Mutations in a minibinder designed against Cas2

The target was the CRISPR-associated endoribonuclease Cas2 from Marichromatium.

Target sequence: MARKQLFLLAYDIADDGRRNRVHREATDLGIALQYSVFLIPATVAEIDRFVVLIGGIIDQRADDIRVYPLPSRLEVWRRGRQSLPAGMALEMDGPLGDAVSRLVGNRELD

Starting binder, 65 residues: SVNMFVADGFVFLEFDGQFILAFKPDPENLDLVIDILKDILKKTKDPEERKEIKEMIEIVKKLKQ

Predicted structure:
Amino acid sequence: MARKQLFLLAYDIADDGRRNRVHREATDLGIALQYSVFLIPATVAEIDRFVVLIGGIIDQRADDIRVYPLPSRLEVWRRGRQSLPAGMALEMDGPLGDAVSRLVGNRELD
Amino acid sequence: SVNMFVADGFVFLEFDGQFILAFKPDPENLDLVIDILKDILKKTKDPEERKEIKEMIEIVKKLKQ
């Protein structure tokens, strides 16, 4: 049984056309954390297929793409929103939520 | 841009002021944070942002020790 886990995708693509195509594919599978950095909930098989697909788009000499498996129990928070991609968990109470609240001071996480 | 906070032993990466990833400070997780920050550094051109990311990497390295 294949289980979903979290991956971080980071890319640096020189060509606008190739970059737009990679962005589209990444958006289909995950969410942008920032420009060219995505959080992707996927099985290993799904991420492997994604890497093959992107391999057919990028220029291996000019472009860089990296995928990092994230810890299985990583917690993800989104400021001002409660929606998360499939396979992610939101925790706002308990020690972690308290720590985040202290760090942001008067900025609310909801 | 990426920001980093360390509190109660956790390392938090915040992306574009919106998403926060919370890492427990296990050596494996801290190595991962360093790898991610190094990759973002390679992709960052602004000198002040580069300086901030380099400082983050050094902080995480010290947490590993």
């Amino acid at each position: 049984m294949a289980r979903k886990q979290l991956f971080l995708l980071a890319y640096d693509i020189a060509d606008d056309g190739r970059r737009n195509r990679v962005h589209r594919e990444a958006t289909d599978l995950g969410i942008a954390l920032q420009y060219s950095v995505f959080l992707i909930p996927a099985t290993v098989a799904e991420i492997d297929r994604f890497v093959v697909l992107i391999g057919g788009i990028i220029d291996q000499r000019a472009d860089d793409i990296r995928v990092y498996p994230l810890p299985s129990r990583l917690e993800v928070w989104r400021r001002g929103r409660q929606s998360l991609p499939a396979g992610m968990a939101l925790e706002m109470d308990g020690p972690l939520g308290d720590a985040v609240s202290r760090l942001v001071g008067n900025r609310e996480l909801d | 841009s990426v920001n980093m906070f360390v509190a109660d032993g956790f390392v938090f990466l915040e992306f574009d002021g919106q998403f926060i990833l919370a890492f427990k400070p296990d050596p494996e997780n801290l190595d991962l944070v360093i790898d991610i920050l190094k990759d973002i550094l390679k992709k960052t051109k602004d000198p002040e942002e580069r300086k901030e990311i380099k400082e983050m990497i050094e902080i995480v390295k010290k947490l590993k020790q």

Every structure and outcome described here was a computed prediction, not a laboratory measurement.

1. Four binder mutations came together: F to A at position 15, G to D at 17, D to R at 39 and K to Y at 43. F15 had rested on target L33 and Q34, and the G17 backbone had hydrogen-bonded to target R79. In the binder's first helix, D39 had met target R66 and Y68, while K43 had touched target A10, Y11 and D12 and formed a salt bridge with D64. Judged against the starting design, the variant's predicted hold on the target was far looser. It could not be placed reliably, and no single mutation could be blamed.

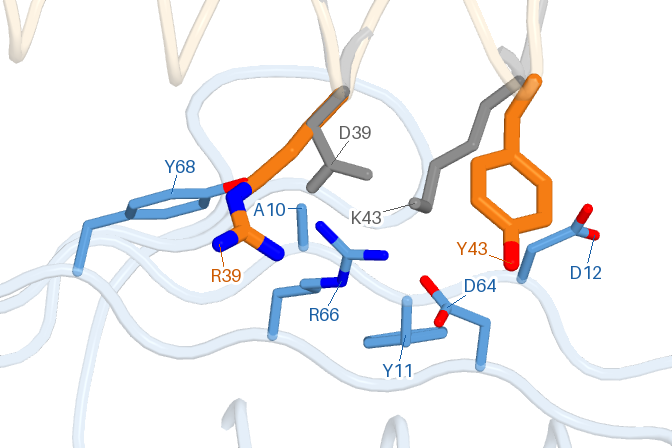
K to Y at 43 and D to R at 39, overlaid on the earlier pose near target D12, D64, R66 and Y68, with old side chains gray, new ones orange and target residues blue. Throughout, dashed lines are the polar contacts of just the one model drawn; the description keeps to bonds found in a majority of the models.

2. The mutation was I to N at position 20, in the binder's third strand, where I20 had paired backbones with target W77 and lain against its ring. Carrying it, the modelled complex appeared less stable than the running best. N20 kept both contacts, but binder F5 and A7 lost target L103, and binder D8 lost its salt bridge to target R102. A polar amide probably suited this hydrophobic patch less well than isoleucine.

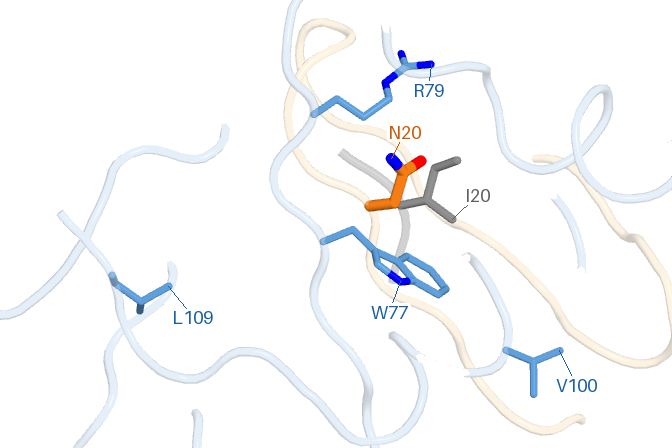
I to N at 20, with target W77, R79 and V100.

3. This variant combined F to K at position 10, Q to E at 18, F to T at 19 and A to G at 22. F10, in the binder's second strand, had touched target L96. In the third strand, Q18 had paired backbones with target R79, F19 had covered target I31, L33 and R78, and A22 had paired with target E75 and touched L96. In sum, the prediction was an improvement, and the variant became the running best. K10 formed a salt bridge with target E75, T19 kept target L33 and hydrogen-bonded to R78, and E18 and G22 preserved the strand pairing. The new polar contacts may have outweighed the lost hydrophobic ones, though no mutation could be credited alone.

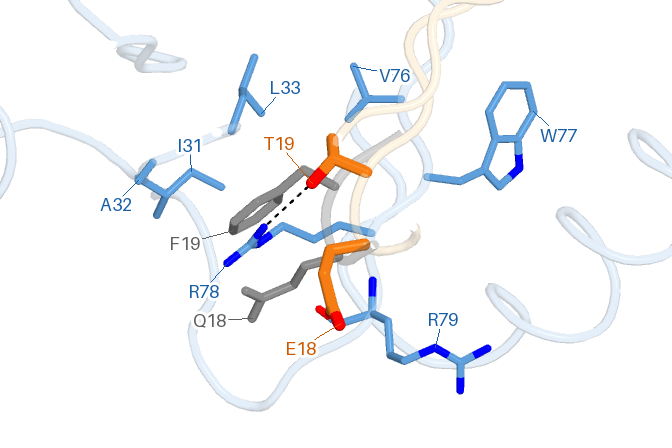
F to T at 19 and Q to E at 18, with target I31, L33, R78 and R79.

4. The mutation was D to P at position 35, in the first helix, where D35 had lain against target Y68. Swapping in proline left the binder a far weaker predicted partner for the target, with no dependable binding arrangement. Proline lacks the amide hydrogen that a helix uses, and it probably distorted this part of the binding surface.

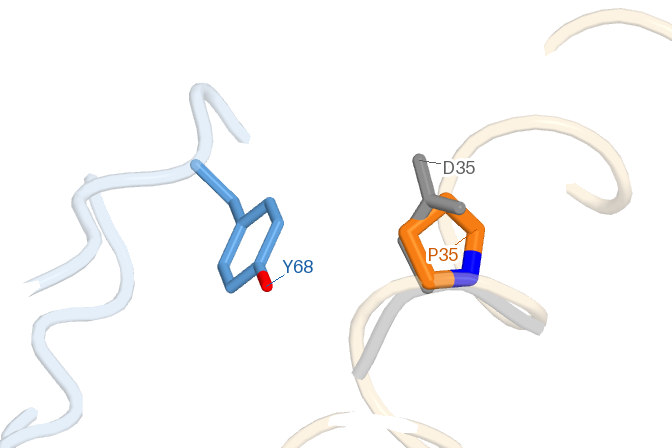
D to P at 35, with target Y68.

5. The mutation was F to T at position 12, in the second strand, where the F12 ring had met target W77. The computed call was far worse. T12 made no lasting contact with the target, and binder K43 came away from target D12. Threonine was probably too small and polar to fill the space beside the tryptophan.

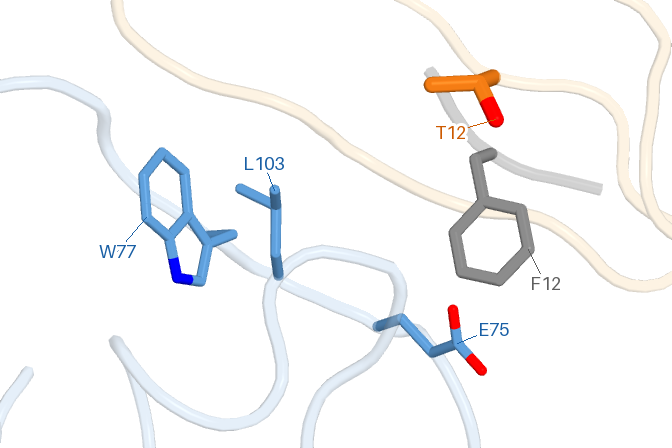
F to T at 12, with target E75, W77 and L103.

6. The mutation was K to G at position 10, where lysine had lain along target E75 and formed a salt bridge with it. Relative to the running best, it weakened the predicted association. G10 only grazed target L96, and a new contact between binder F12 and that leucine did not compensate. Losing the charge pair was a likely cause, along with glycine's poor support for a strand.

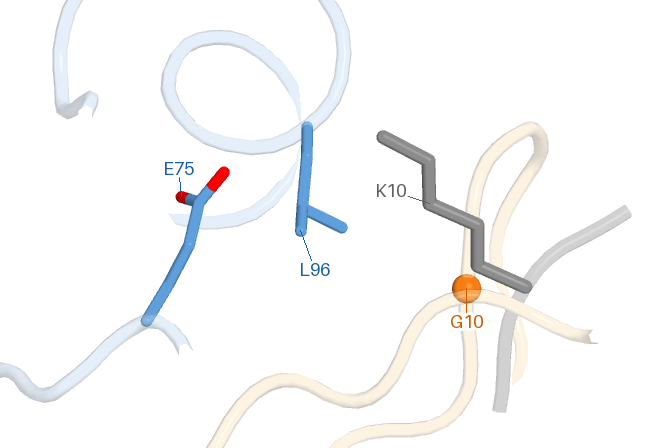
K to G at 10, with target E75 and L96.

7. The mutation was G to H at position 22, whose backbone had hydrogen-bonded to that of target E75. Against the running best, the variant's modelled hold was much looser, and its position on the target was uncertain. Alanine and glycine had both allowed the strands to pair, which suggested that there was room for a small residue but not for an imidazole ring.

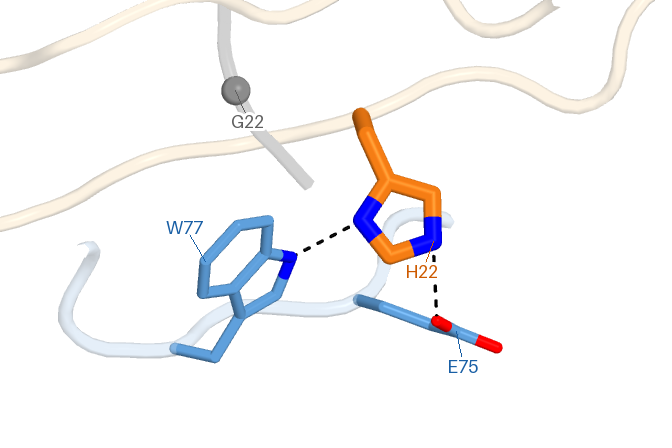
G to H at 22, with target E75 and W77.

8. The mutation was E to K at position 18, which had paired backbones with target R79. With this charge reversal, the predicted complex appeared about as stable as the running best, which was retained. K18 kept the pairing despite bringing a positive charge near target R78, and binder V2 and D16 gained contacts with target Q34. The position seemed to contribute mainly through its backbone.

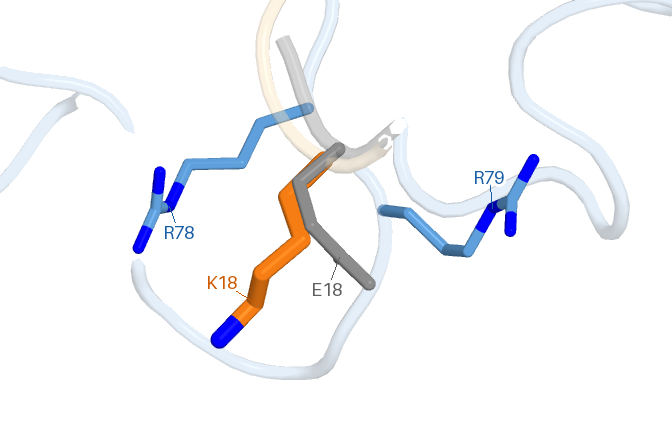
E to K at 18, with target R78 and R79.

9. The mutation was F to I at position 12, replacing the ring that had rested on target W77. In summary, it was a predicted setback. I12 touched target L96 instead. The loss was milder than with threonine, suggesting that hydrophobic bulk helped here but that an aromatic ring served best.

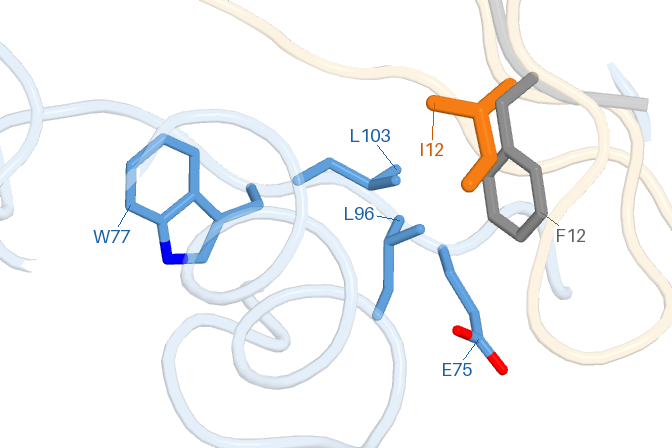
F to I at 12, with target W77, L96 and L103.

10. The mutation was F to W at position 23, in the third strand, where F23 had nestled against target P71 and L74. Swapping in tryptophan gave a weaker binder in the prediction. W23 reached the same residues, but binder N29 and L32 both lost target P71. The larger ring may have nudged the first helix away from this target loop.

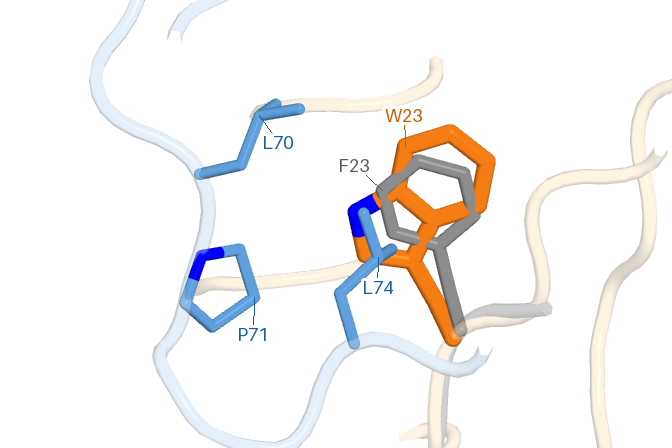
F to W at 23, with target L70, P71 and L74 and the earlier binder overlaid on the new pose.

11. The mutation was F to Y at position 5, in the first strand, where F5 had touched target L103. The predicted call was worse. Y5 found no consistent partner on the target. Its added hydroxyl was probably hard to accommodate in nonpolar surroundings.

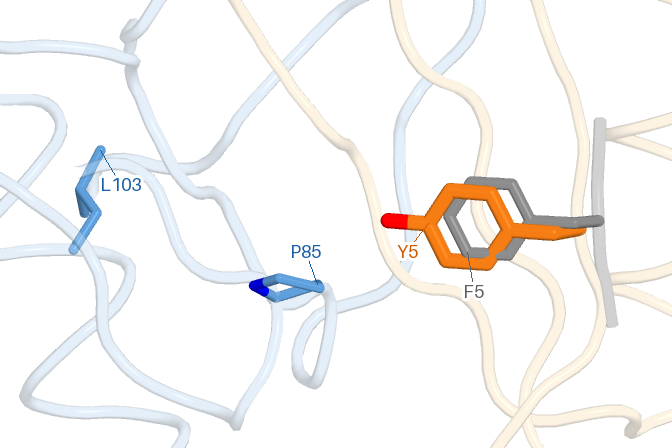
F to Y at 5, with target P85 and L103.

12. The mutation was T to L at position 19, where threonine had touched target L33 and hydrogen-bonded to R78. Relative to the running best, it weakened the computed association. L19 lay against both residues but could not make the hydrogen bond, and binder D35 lost target Y68. New salt bridges from binder E14 to target R79 and from binder K43 to target D64 did not make up the difference. The threonine hydroxyl therefore seemed more useful than added hydrophobic bulk.

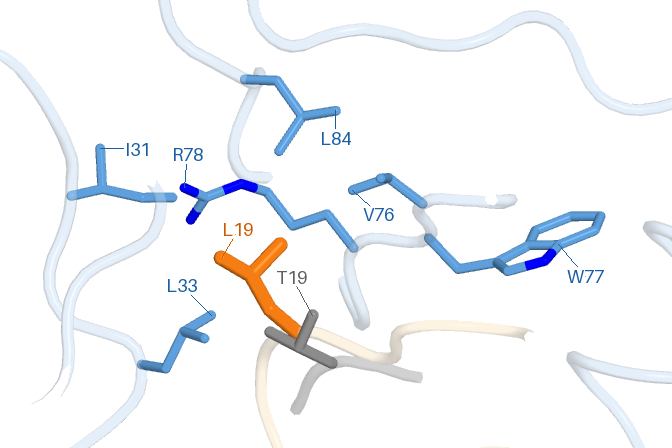
T to L at 19, with target L33, V76 and R78.

13. This variant combined F to Y at position 15, E to A at 18, F to L at 23 and K to R at 42. F15 had rested on target L33 and Q34, E18 had paired with target R79, and F23 had met target P71 and L74. K42 had formed a salt bridge with target D64, close to the positive charge of R66. Judged against the running best, the expected hold was far looser. No trustworthy arrangement emerged, so the contacts could not identify the cause.

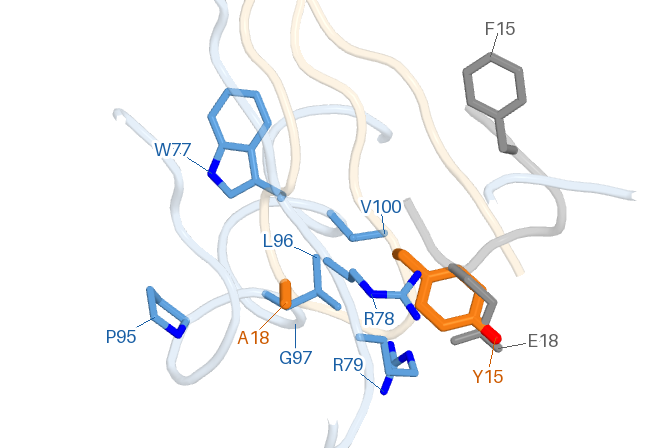
F to Y at 15 and E to A at 18, overlaid on the earlier pose near target W77, R78, R79 and L96.

14. The mutation was F to L at position 15 alone, at the second strand's contact with target L33 and Q34. Carrying leucine, the modelled complex appeared much less stable than the running best, and the binder had no well-defined placement. Since leucine was also hydrophobic, the size and flat shape of the ring probably mattered. Variants 1 and 13 had also replaced F15, and that may have contributed to their losses.

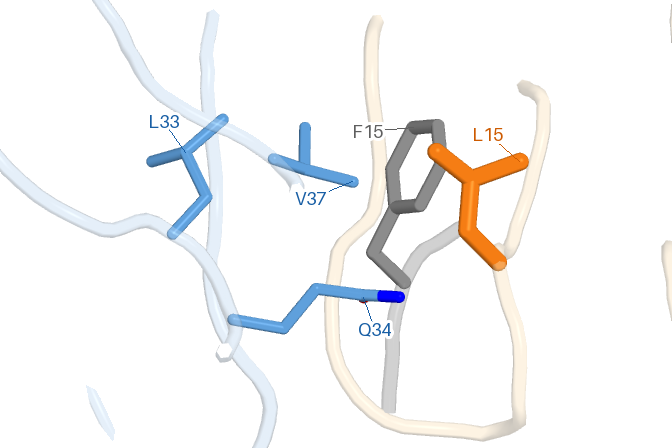
F to L at 15, with target L33, Q34 and V37.

15. This variant combined K to F at position 10, E to N at 18, I to P at 20 and N to G at 29. K10 had formed the salt bridge with target E75, and E18 had paired with target R79. I20 had paired with target W77 and touched both its ring and L103, while N29 had touched target P71. In sum, the prediction was a large setback, without a credible bound position. Proline was a plausible culprit because it could not donate a backbone hydrogen bond to the target strand, but its effect was not isolated.

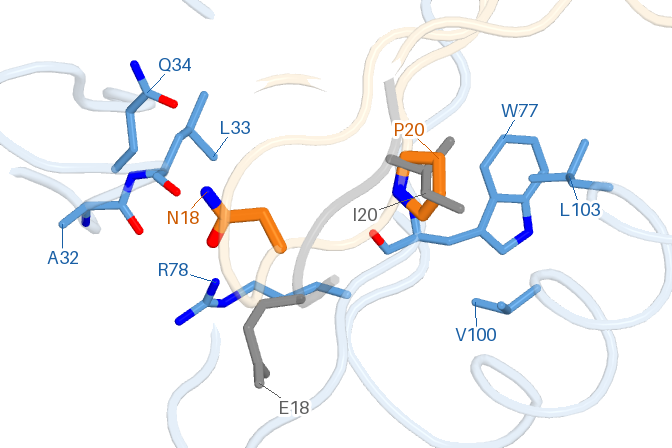
I to P at 20 and E to N at 18, overlaid on the earlier pose near target W77, R78, V100 and L103.

16. The mutation was D to S at position 39, in the first helix. D39 had hydrogen-bonded to target Y68 and touched R66, while lying near the negatively charged target D64. Swapping in serine made a stronger predicted binder, which became the running best. S39 kept the hydrogen bond and lay against target Y68, and binder F23 gained target L70, although binder K43 lost target A10. The neutral hydroxyl probably relieved repulsion from D64 while still satisfying the tyrosine.

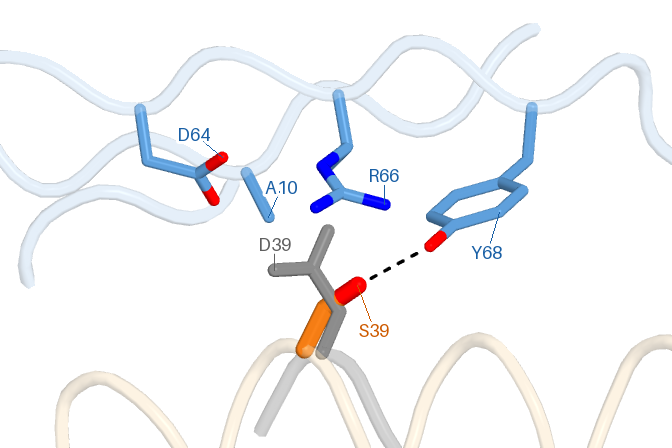
D to S at 39, with target D64, R66 and Y68.

17. The mutation was L to F at position 32, in the first helix, where L32 had fitted against target Y68 and L70. The computed call was far worse, and the variant could not be positioned with any certainty. The rigid, larger ring probably crowded a site that leucine had already filled.

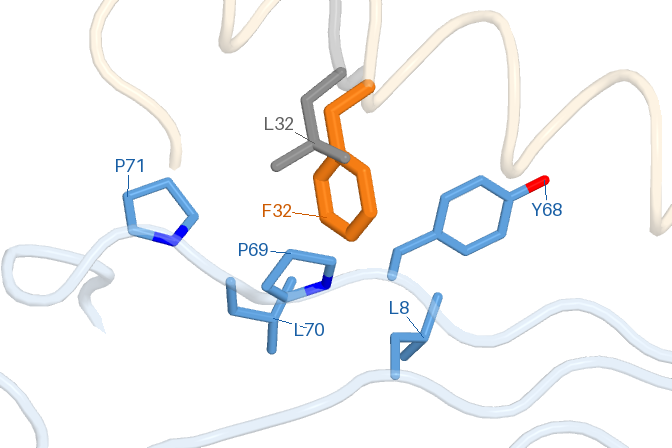
L to F at 32, with target L8, Y68, L70 and P71.

18. The mutation was K to I at position 43, where lysine had touched target Y11, D12 and S36 and hydrogen-bonded to the backbone of target Y35. Relative to the running best, it strengthened the predicted association, and the variant was carried forward. I43 retained only target D12 and S36; elsewhere, binder S1 lost its hydrogen bond to target Q34 and binder F12 lost target W77. The contacts did not explain the gain, though a compact side chain may have been easier to bury than a flexible, charged one.

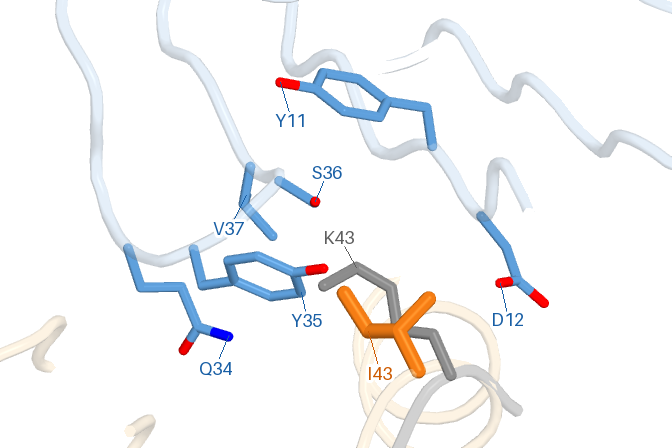
K to I at 43, with target Y11, D12, Y35 and S36.

19. The mutation was D to S at position 35, where D35 had lain against target Y68 and hydrogen-bonded to it through the backbone. Judged against the running best, the predicted hold was neither appreciably firmer nor looser, and aspartate was retained. S35 kept both interactions, although binder F23 lost target L70. Together with the proline variant, this suggested that backbone geometry mattered more here than charge.

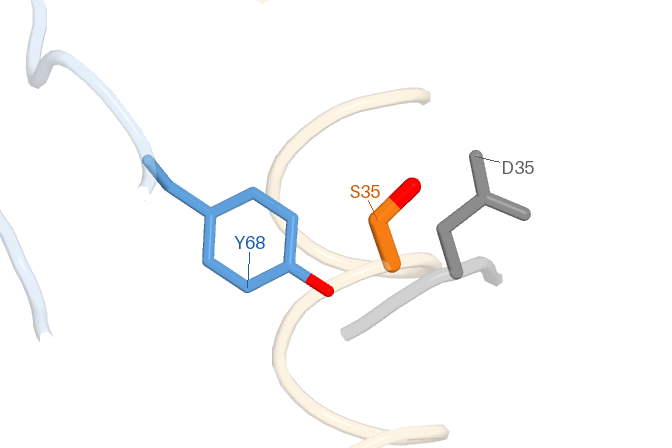
D to S at 35, with target Y68.

The best design overall was variant 18, which had a confidently modelled interface and was predicted to bind far better than the starting design. It carried F to K at position 10, Q to E at 18, F to T at 19, A to G at 22, D to S at 39 and K to I at 43.

Final binder: SVNMFVADGKVFLEFDGETILGFKPDPENLDLVIDILKSILKITKDPEERKEIKEMIEIVKKLKQ

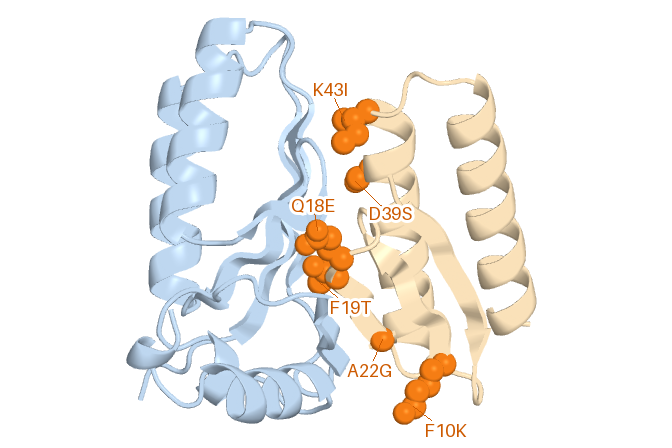
The final complex, with the target pale blue, the binder pale orange and the side chains that differ from the start as orange spheres.

The predictions favored a binder strand that paired with target E75, W77 and R79 through positions 22, 20 and 18. Along it, they favored a very small residue at 22, hydrophobic isoleucine at 20 and a threonine at 19 to hydrogen-bond with target R78, while 18 accepted either charge. Binder L21 and F23 covered target V76, L74, P71 and L70. On the neighboring strand, they favored lysine at 10 opposite target E75 and phenylalanine at 15 against target L33 and Q34. Phenylalanine was also preferred at 5 and 12, although neither contacted the target in the final model.

On the helix, the predictions favored binder L32 and I36 around target Y68, a small neutral hydrogen-bonding residue at 39 and isoleucine at 43 against target D12 and S36. They disfavored larger side chains at 22, 23 and 32, more polar ones at 5, 12 and 20, loss of the ring at 15, an acidic residue at 39 near target D64, and proline in the binding helix or, less certainly, the pairing strand.